# Minibinder variants against DNA-directed RNA polymerase subunit omega

The target is DNA-directed RNA polymerase subunit omega from Rhodopirellula baltica.

Target sequence: MLEELKEEEIVNKIGGRFKLSTLIQKRLVQLNQGSRALVSVDTHDKMSIVLQEIVQDKIFLNMENEIETVDDLDAIVAASEAPELDPSDL

Starting binder sequence: SMELKEFKSRLNKAKNKLIRDIRAIKGPSDRTKDLMIRLLLSFVDTLVEFFKSDPEKGEELLFTFEEVV

A model of the two together, with the target as the first chain:
């Protein structure tokens, strides 16, 4: 498959080139405010971190154009699947 | 506010530095790095459009981009 097709899929999934720019800008603000990177890269470049987070599907925009992370989604799914019984309750 | 020619010149300088840094990252495959660079180029094109529409916002985004690379 051509690399251009994968890039186009990512841009379209985010909602176009302007939405991609919004995602990048909002994530940079979060990282500048001390949010934890969701990828393991040996770099100080926050932009490089954000770009890899997008490639790895770690971040996205919700319907309100606010950033959500895969960790936030996983936490919501984990909370909704089944409550874990605390062994001390026995 | 900044002229478009100066904006593009500074933007290209920061972009080229970041491309070199992306290529130097340990971990990601060359294919992943190529995709990151293509997304960067799309972002850079969008910054130019922001500057044309709103030069003050475009300058702010350029300064932020220069700081994070």
């Amino acid at each position: 498959m051509l690399e251009e097709l994968k890039e186009e899929e990512i841009v379209n999934k985010i909602g176009g080139r302007f939405k991609l720019s919004t995602l990048i800008q909002k994530r940079l603000v979060q990282l500048n405010q001390g949010s934890r990177a969701l990828v393991s890269v040996d770099t100080h470049d926050k932009m490089s971190i954000v770009l890899q987070e997008i490639v790895q599907d770690k971040i996205f925009l919700n319907m309100e154009n606010e950033i959500e992370t895969v960790d936030d989604l996983d936490a919501i799914v984990a909370a909704s699947e089944a409550p874990e019984l605390d062994p001390s309750d026995l | 506010s900044m002229e478009l020619k100066e904006f593009k010149s500074r933007l290209n300088k920061a972009k080229n530095k970041l491309i070199r840094d992306i290529r130097a990252i340990k971990g990601p495959s060359d294919r992943t790095k190529d995709l990151m660079i293509r997304l960067l180029l799309s972002f850079v094109d969008t910054l130019v459009e922001f500057f044309k529409s709103d030069p003050e916002k475009g300058e702010e985004l350029l300064f932020t981009f220069e700081e994070v690379v």

Every structure here is a computed model of binder and target, and every outcome is a prediction rather than a measurement.

1. Problem: The starting design is the first baseline. What do the binder mutations M36H, L40Y and L61Q do together?

Solution: Predicted binding is greatly reduced. In the baseline's second helix, M36 rests against target S48, L51 and Q52, and L40 grazes target L51. In its third, L61 meets target Q25. The variant cannot be placed reliably on the target. Replacing nonpolar side chains with more polar ones may spoil the packing, but no single mutation can be blamed.

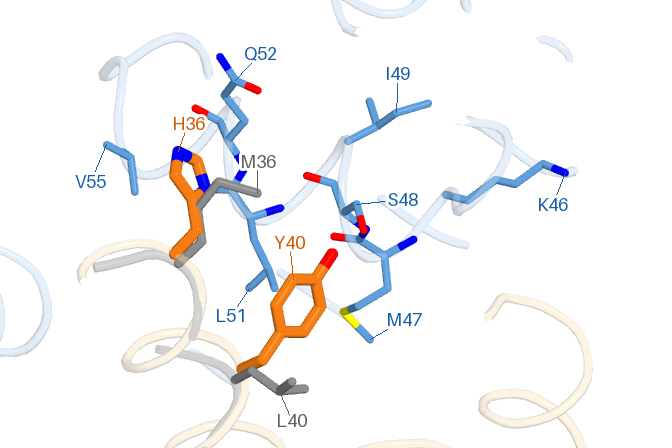
M36H and L40Y are overlaid on the baseline pose near target S48, L51 and Q52, with old side chains gray, new ones orange and target residues blue. Only one of the repeated predictions is pictured each time, with dashes for its possible hydrogen bonds; some don't hold up in repeat predictions, and the text doesn't count them.

2. Problem: How does S42D, in the binder's second helix, fare?

Solution: It scores far below the baseline. The serine lightly touches target R17 and L20, while the aspartate variant has no dependable pose. Although R17 is positive, a carboxylate here may be poorly accommodated near the target's nonpolar L20 and acidic E7.

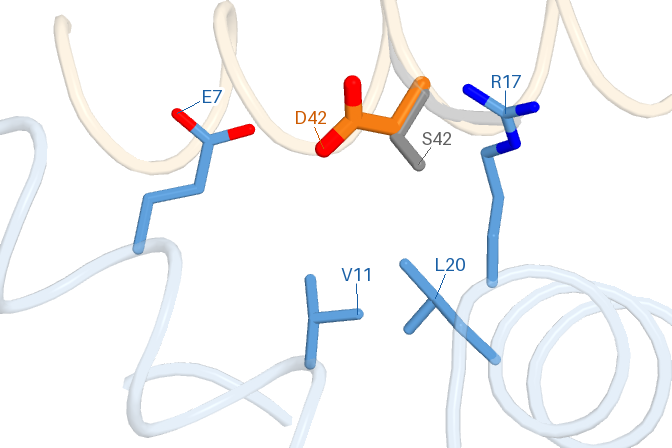
S42D is overlaid on the baseline pose beside target E7, R17 and L20.

3. Problem: What follows from L35E in the same helix?

Solution: Predicted affinity decreases sharply. The leucine lies against target K6, E7 and V55, and with glutamate the binding arrangement becomes uncertain. The mutation probably sacrifices nonpolar packing and brings a negative charge close to target E7.

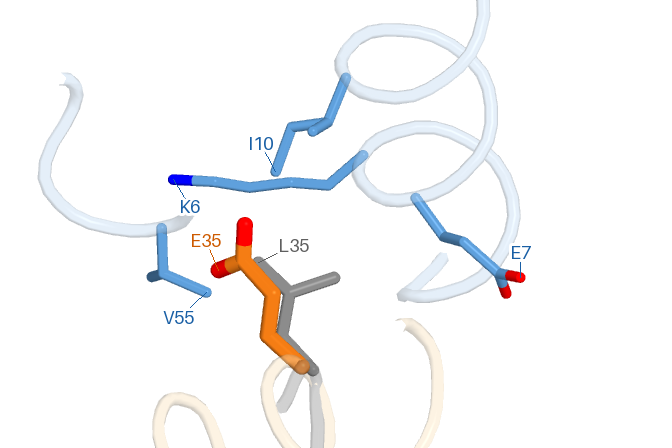
L35E is superimposed on the baseline pose among target K6, E7, I10 and V55.

4. Problem: Does D45A, in the binder's second helix, make a difference?

Solution: Predicted binding is essentially unchanged, so the baseline stays. Aspartate and alanine both just brush target R17, which suggests that this acid contributes little despite the opposite charge nearby.

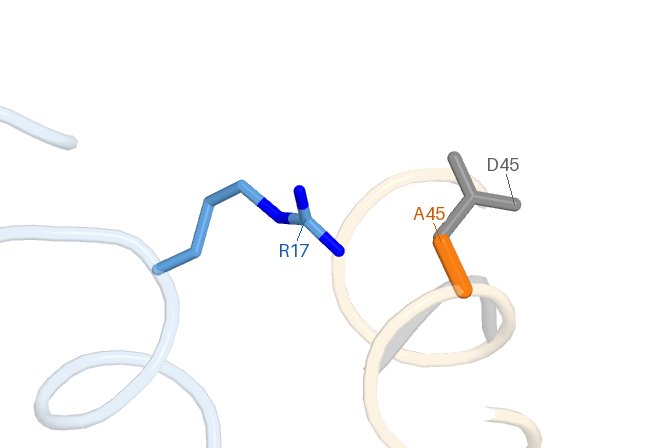
Binder mutation D45A is shown beside target R17.

5. Problem: What is the effect of L39N, midway along that helix?

Solution: The variant is a much poorer predicted binder. The leucine nestles against target I10 and I54, whereas asparagine yields no trustworthy pose. A polar amide is probably a poor partner for these hydrocarbon side chains, which cannot satisfy its hydrogen bonds.

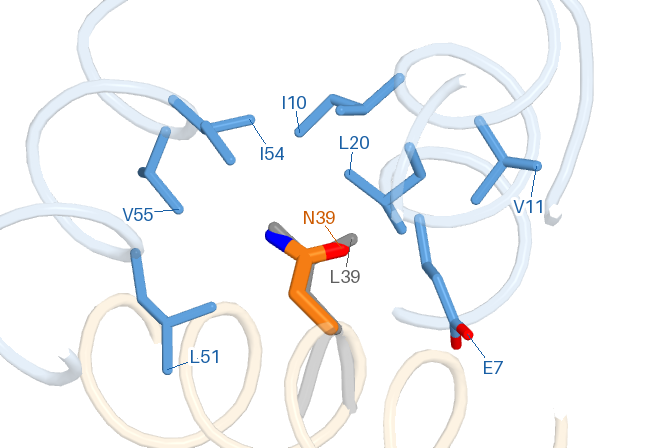
L39N is overlaid on the baseline pose near target I10 and I54.

6. Problem: How does L39M compare with the baseline?

Solution: It too scores far below, with no reliable placement. Methionine is nonpolar, so that property alone seems insufficient beside target I10 and I54. Its longer, unbranched chain may fit less well than leucine's compact branch.

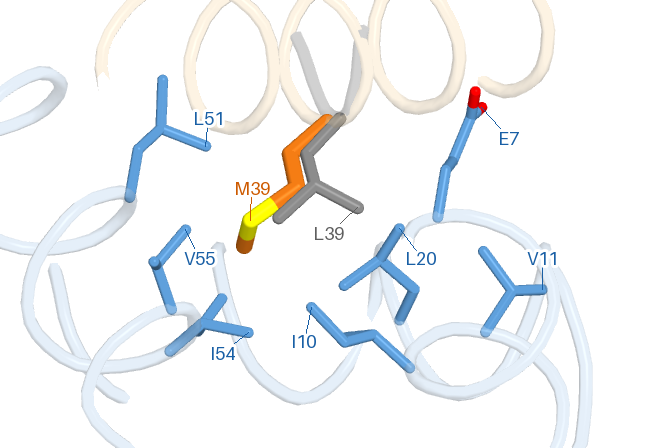
L39M is superimposed on the baseline pose near target I10, L20 and I54.

7. Problem: What happens with F43P in the binder's second helix?

Solution: It is expected to reduce affinity greatly. The phenylalanine contacts target S21, I24 and M47, and the variant lacks a convincing pose. Besides removing the ring, proline cannot donate a backbone hydrogen bond and probably distorts the helix.

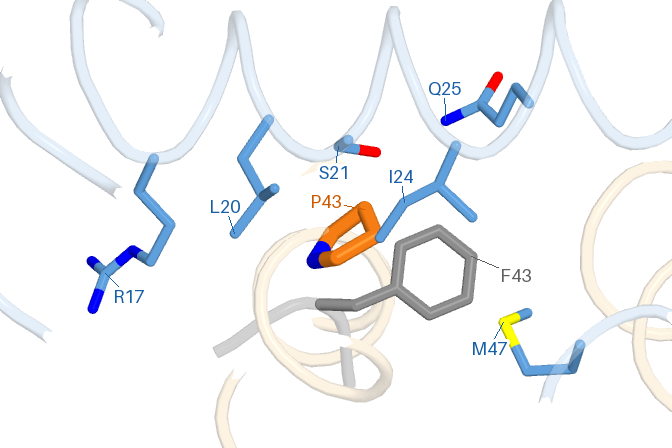
F43P is overlaid on the baseline pose beside target S21, I24 and M47.

8. Problem: What results from combining P28A, T32E and L41K?

Solution: Predicted binding is strongly reduced, and the pose becomes uncertain. In the baseline, loop residue P28 grazes target Q52, second-helix T32 grazes target V55, and L41 has no consistent target partner. These sparse contacts do not explain the loss or single out a mutation.

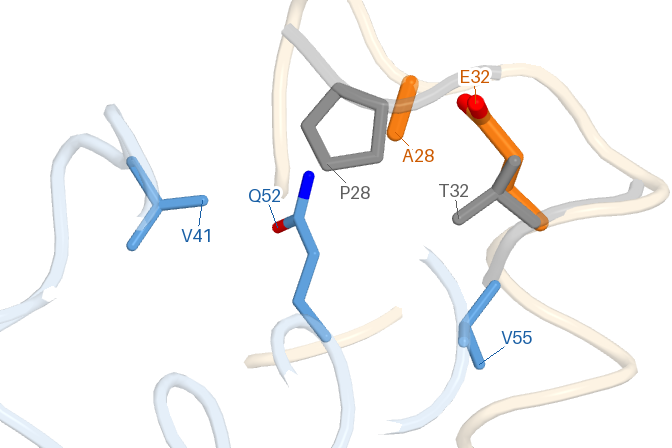
T32E and P28A are superimposed on the baseline pose near target V41, Q52 and V55.

9. Problem: What does D21K do in the binder's first helix?

Solution: Predicted affinity increases, and D21K joins the baseline. The aspartate sits against target D45, putting two negative charges together. Lysine keeps the contact and probably relieves the repulsion. Binder L18 meanwhile loses its contact with target D45.

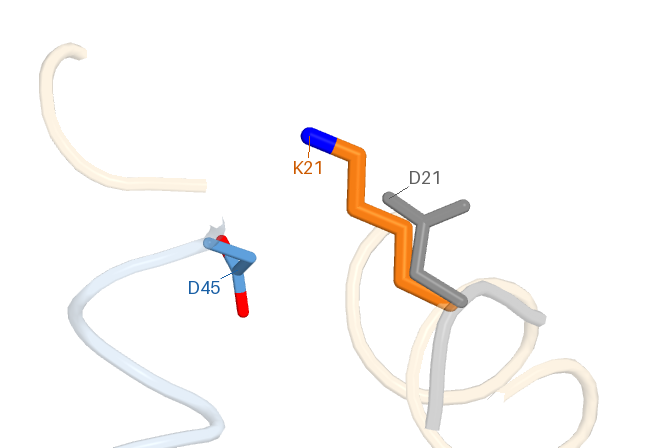
D21K is shown next to target D45.

10. Problem: How does L18A, also in the first helix, fare?

Solution: The variant is a better predicted binder and becomes the baseline. The leucine touches target M47, while alanine makes no lasting target contact. Binder L40 now reaches target M47 and binder V68 packs against target K46, although binder L39 leaves target I54. The smaller residue may let the helices settle more favorably.

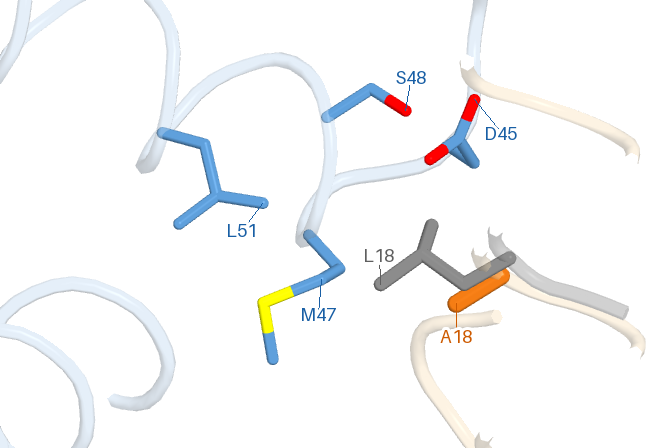
L18A is shown with target D45, M47, S48 and L51.

11. Problem: What comes of D34N in the binder's second helix?

Solution: It scores about level with the baseline and is not kept. Asparagine packs against target E3, which aspartate only grazes, but binder R31 loses its salt bridge to that residue. The two changes may cancel.

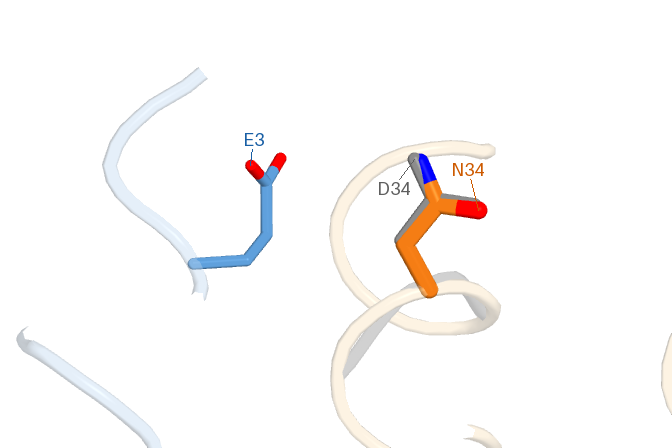
D34N appears beside target E3.

12. Problem: What is the effect of L61M in the binder's third helix?

Solution: Predicted binding is improved, and the mutation is carried forward. Both side chains lie against target Q25, but binder T64 now packs there too and forms a hydrogen bond with it. Binder E49 gains contact with target F18, while binder V69 loses target M47. Flexible methionine may help by letting its neighbors engage.

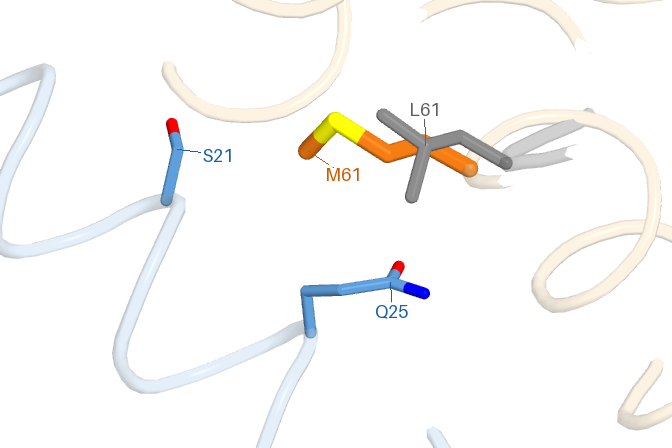
L61M is shown with target S21 and Q25.

13. Problem: Does G27S, in the loop after the binder's first helix, matter?

Solution: Predicted affinity stays about the same, and glycine is retained. Unlike glycine, serine hydrogen-bonds to target D42 through both backbone and side chain, and binder M61 gains contact with target S21. The new bonds may merely replace bonds to water.

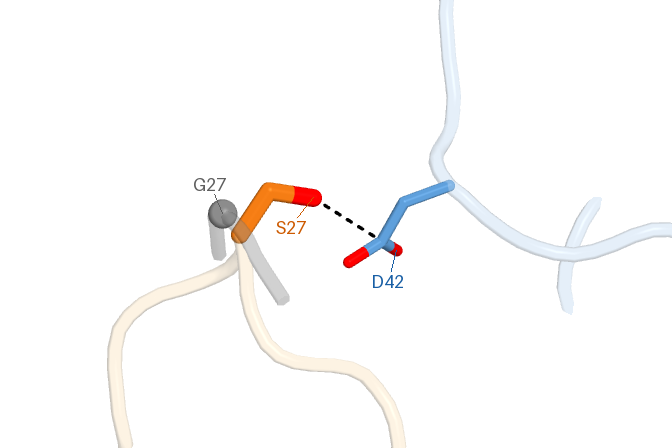
G27S appears next to target D42.

14. Problem: What do P28V, S42T and F50I do together?

Solution: They are expected to enhance affinity, and all three enter the baseline. Binder T42 hydrogen-bonds to target E7 and packs against target L20, both of which serine only brushes. Binder V28 remains peripheral, near target V41 and Q52, and I50 keeps the phenylalanine's contact with target F18. Binder L39, T46 and M61 gain contacts with target E7, R17 and S21, respectively. Against this, binder R38 loses its salt bridge to target E7, and T46 its hydrogen bond to target S21. Threonine's hydroxyl and methyl plausibly suit this mixed surface, but its contribution is not isolated.

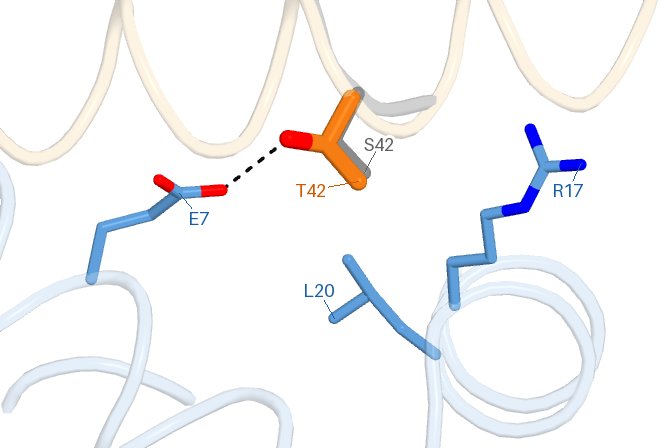
S42T is shown among target E7, R17 and L20.

15. Problem: How does the binder respond to L39E?

Solution: Predicted affinity decreases steeply. The baseline leucine now contacts target E7, I10 and L20, and the variant has no credible pose. Glutamate would probably bury a charge among nonpolar residues and beside another acid.

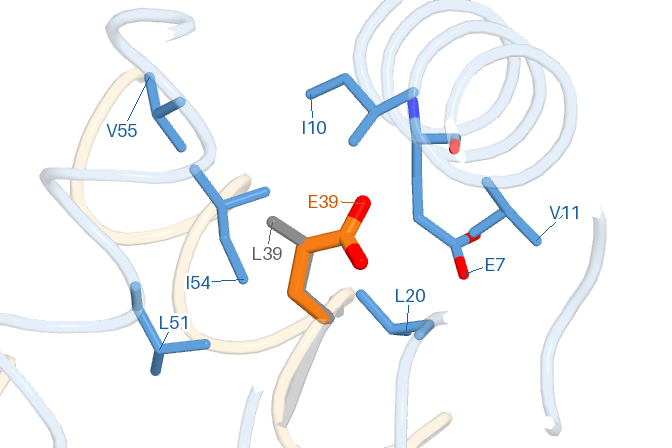
L39E is overlaid on the baseline pose near target E7, I10 and L20.

16. Problem: What happens when the binder takes E3K, L39I and F43A?

Solution: Predicted binding is about unchanged, and the baseline stands. Binder position 3 has no steady target partner either way. Isoleucine keeps target I10 and L20 and trades E7 for L51. Alanine gives up the ring's packing against target S21, I24 and M47 but makes a backbone hydrogen bond to S21, which binder T46 no longer packs against. Position 39 thus seems to tolerate another branched hydrocarbon, and the ring at 43 may be dispensable, though the mutations could offset one another.

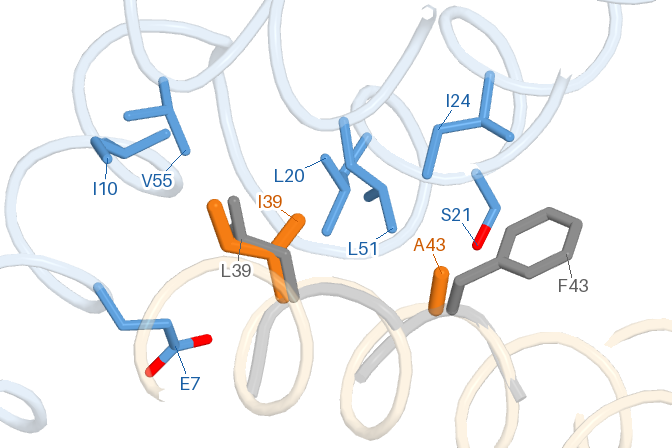
L39I and F43A are shown with target I10, L20, S21, I24 and L51.

The best design overall is variant 14, which carries L18A, D21K, P28V, S42T, F50I and L61M and is a far better predicted binder than the start.

Final binder sequence: SMELKEFKSRLNKAKNKAIRKIRAIKGVSDRTKDLMIRLLLTFVDTLVEIFKSDPEKGEEMLFTFEEVV

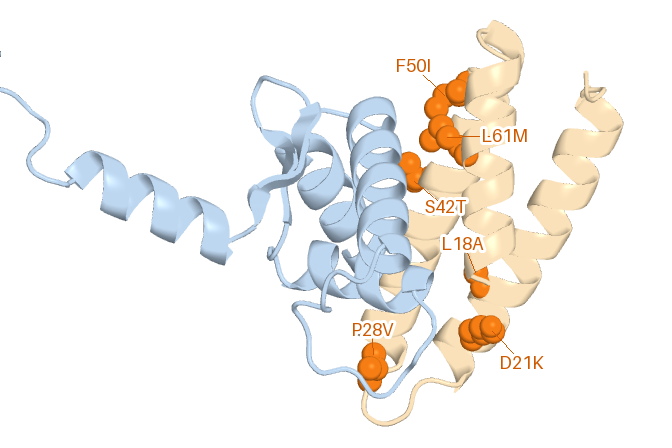
The final complex has the target in pale blue and the binder in pale orange, with side chains that differ from the start as orange spheres.

The predictions favor an interface built on the binder's second helix. Binder L35 and a branched nonpolar residue at 39 cover the target around I10, L20 and V55, while M36, L40 and F43 cover the patch around target I24, M47 and L51. Threonine at binder 42 and isoleucine at 50, facing target E7 and F18 respectively, are favored as part of a combination with valine at 28. On the binder's flanking helices, the models prefer small alanine at 18, lysine at 21 opposite target D45, and methionine at 61 beside target Q25.

The predictions disfavor acids at binder positions 21, 35, 39 and 42, asparagine or methionine at 39, and proline at 43. Added contacts at binder positions 27 and 34 bring no clear predicted gain.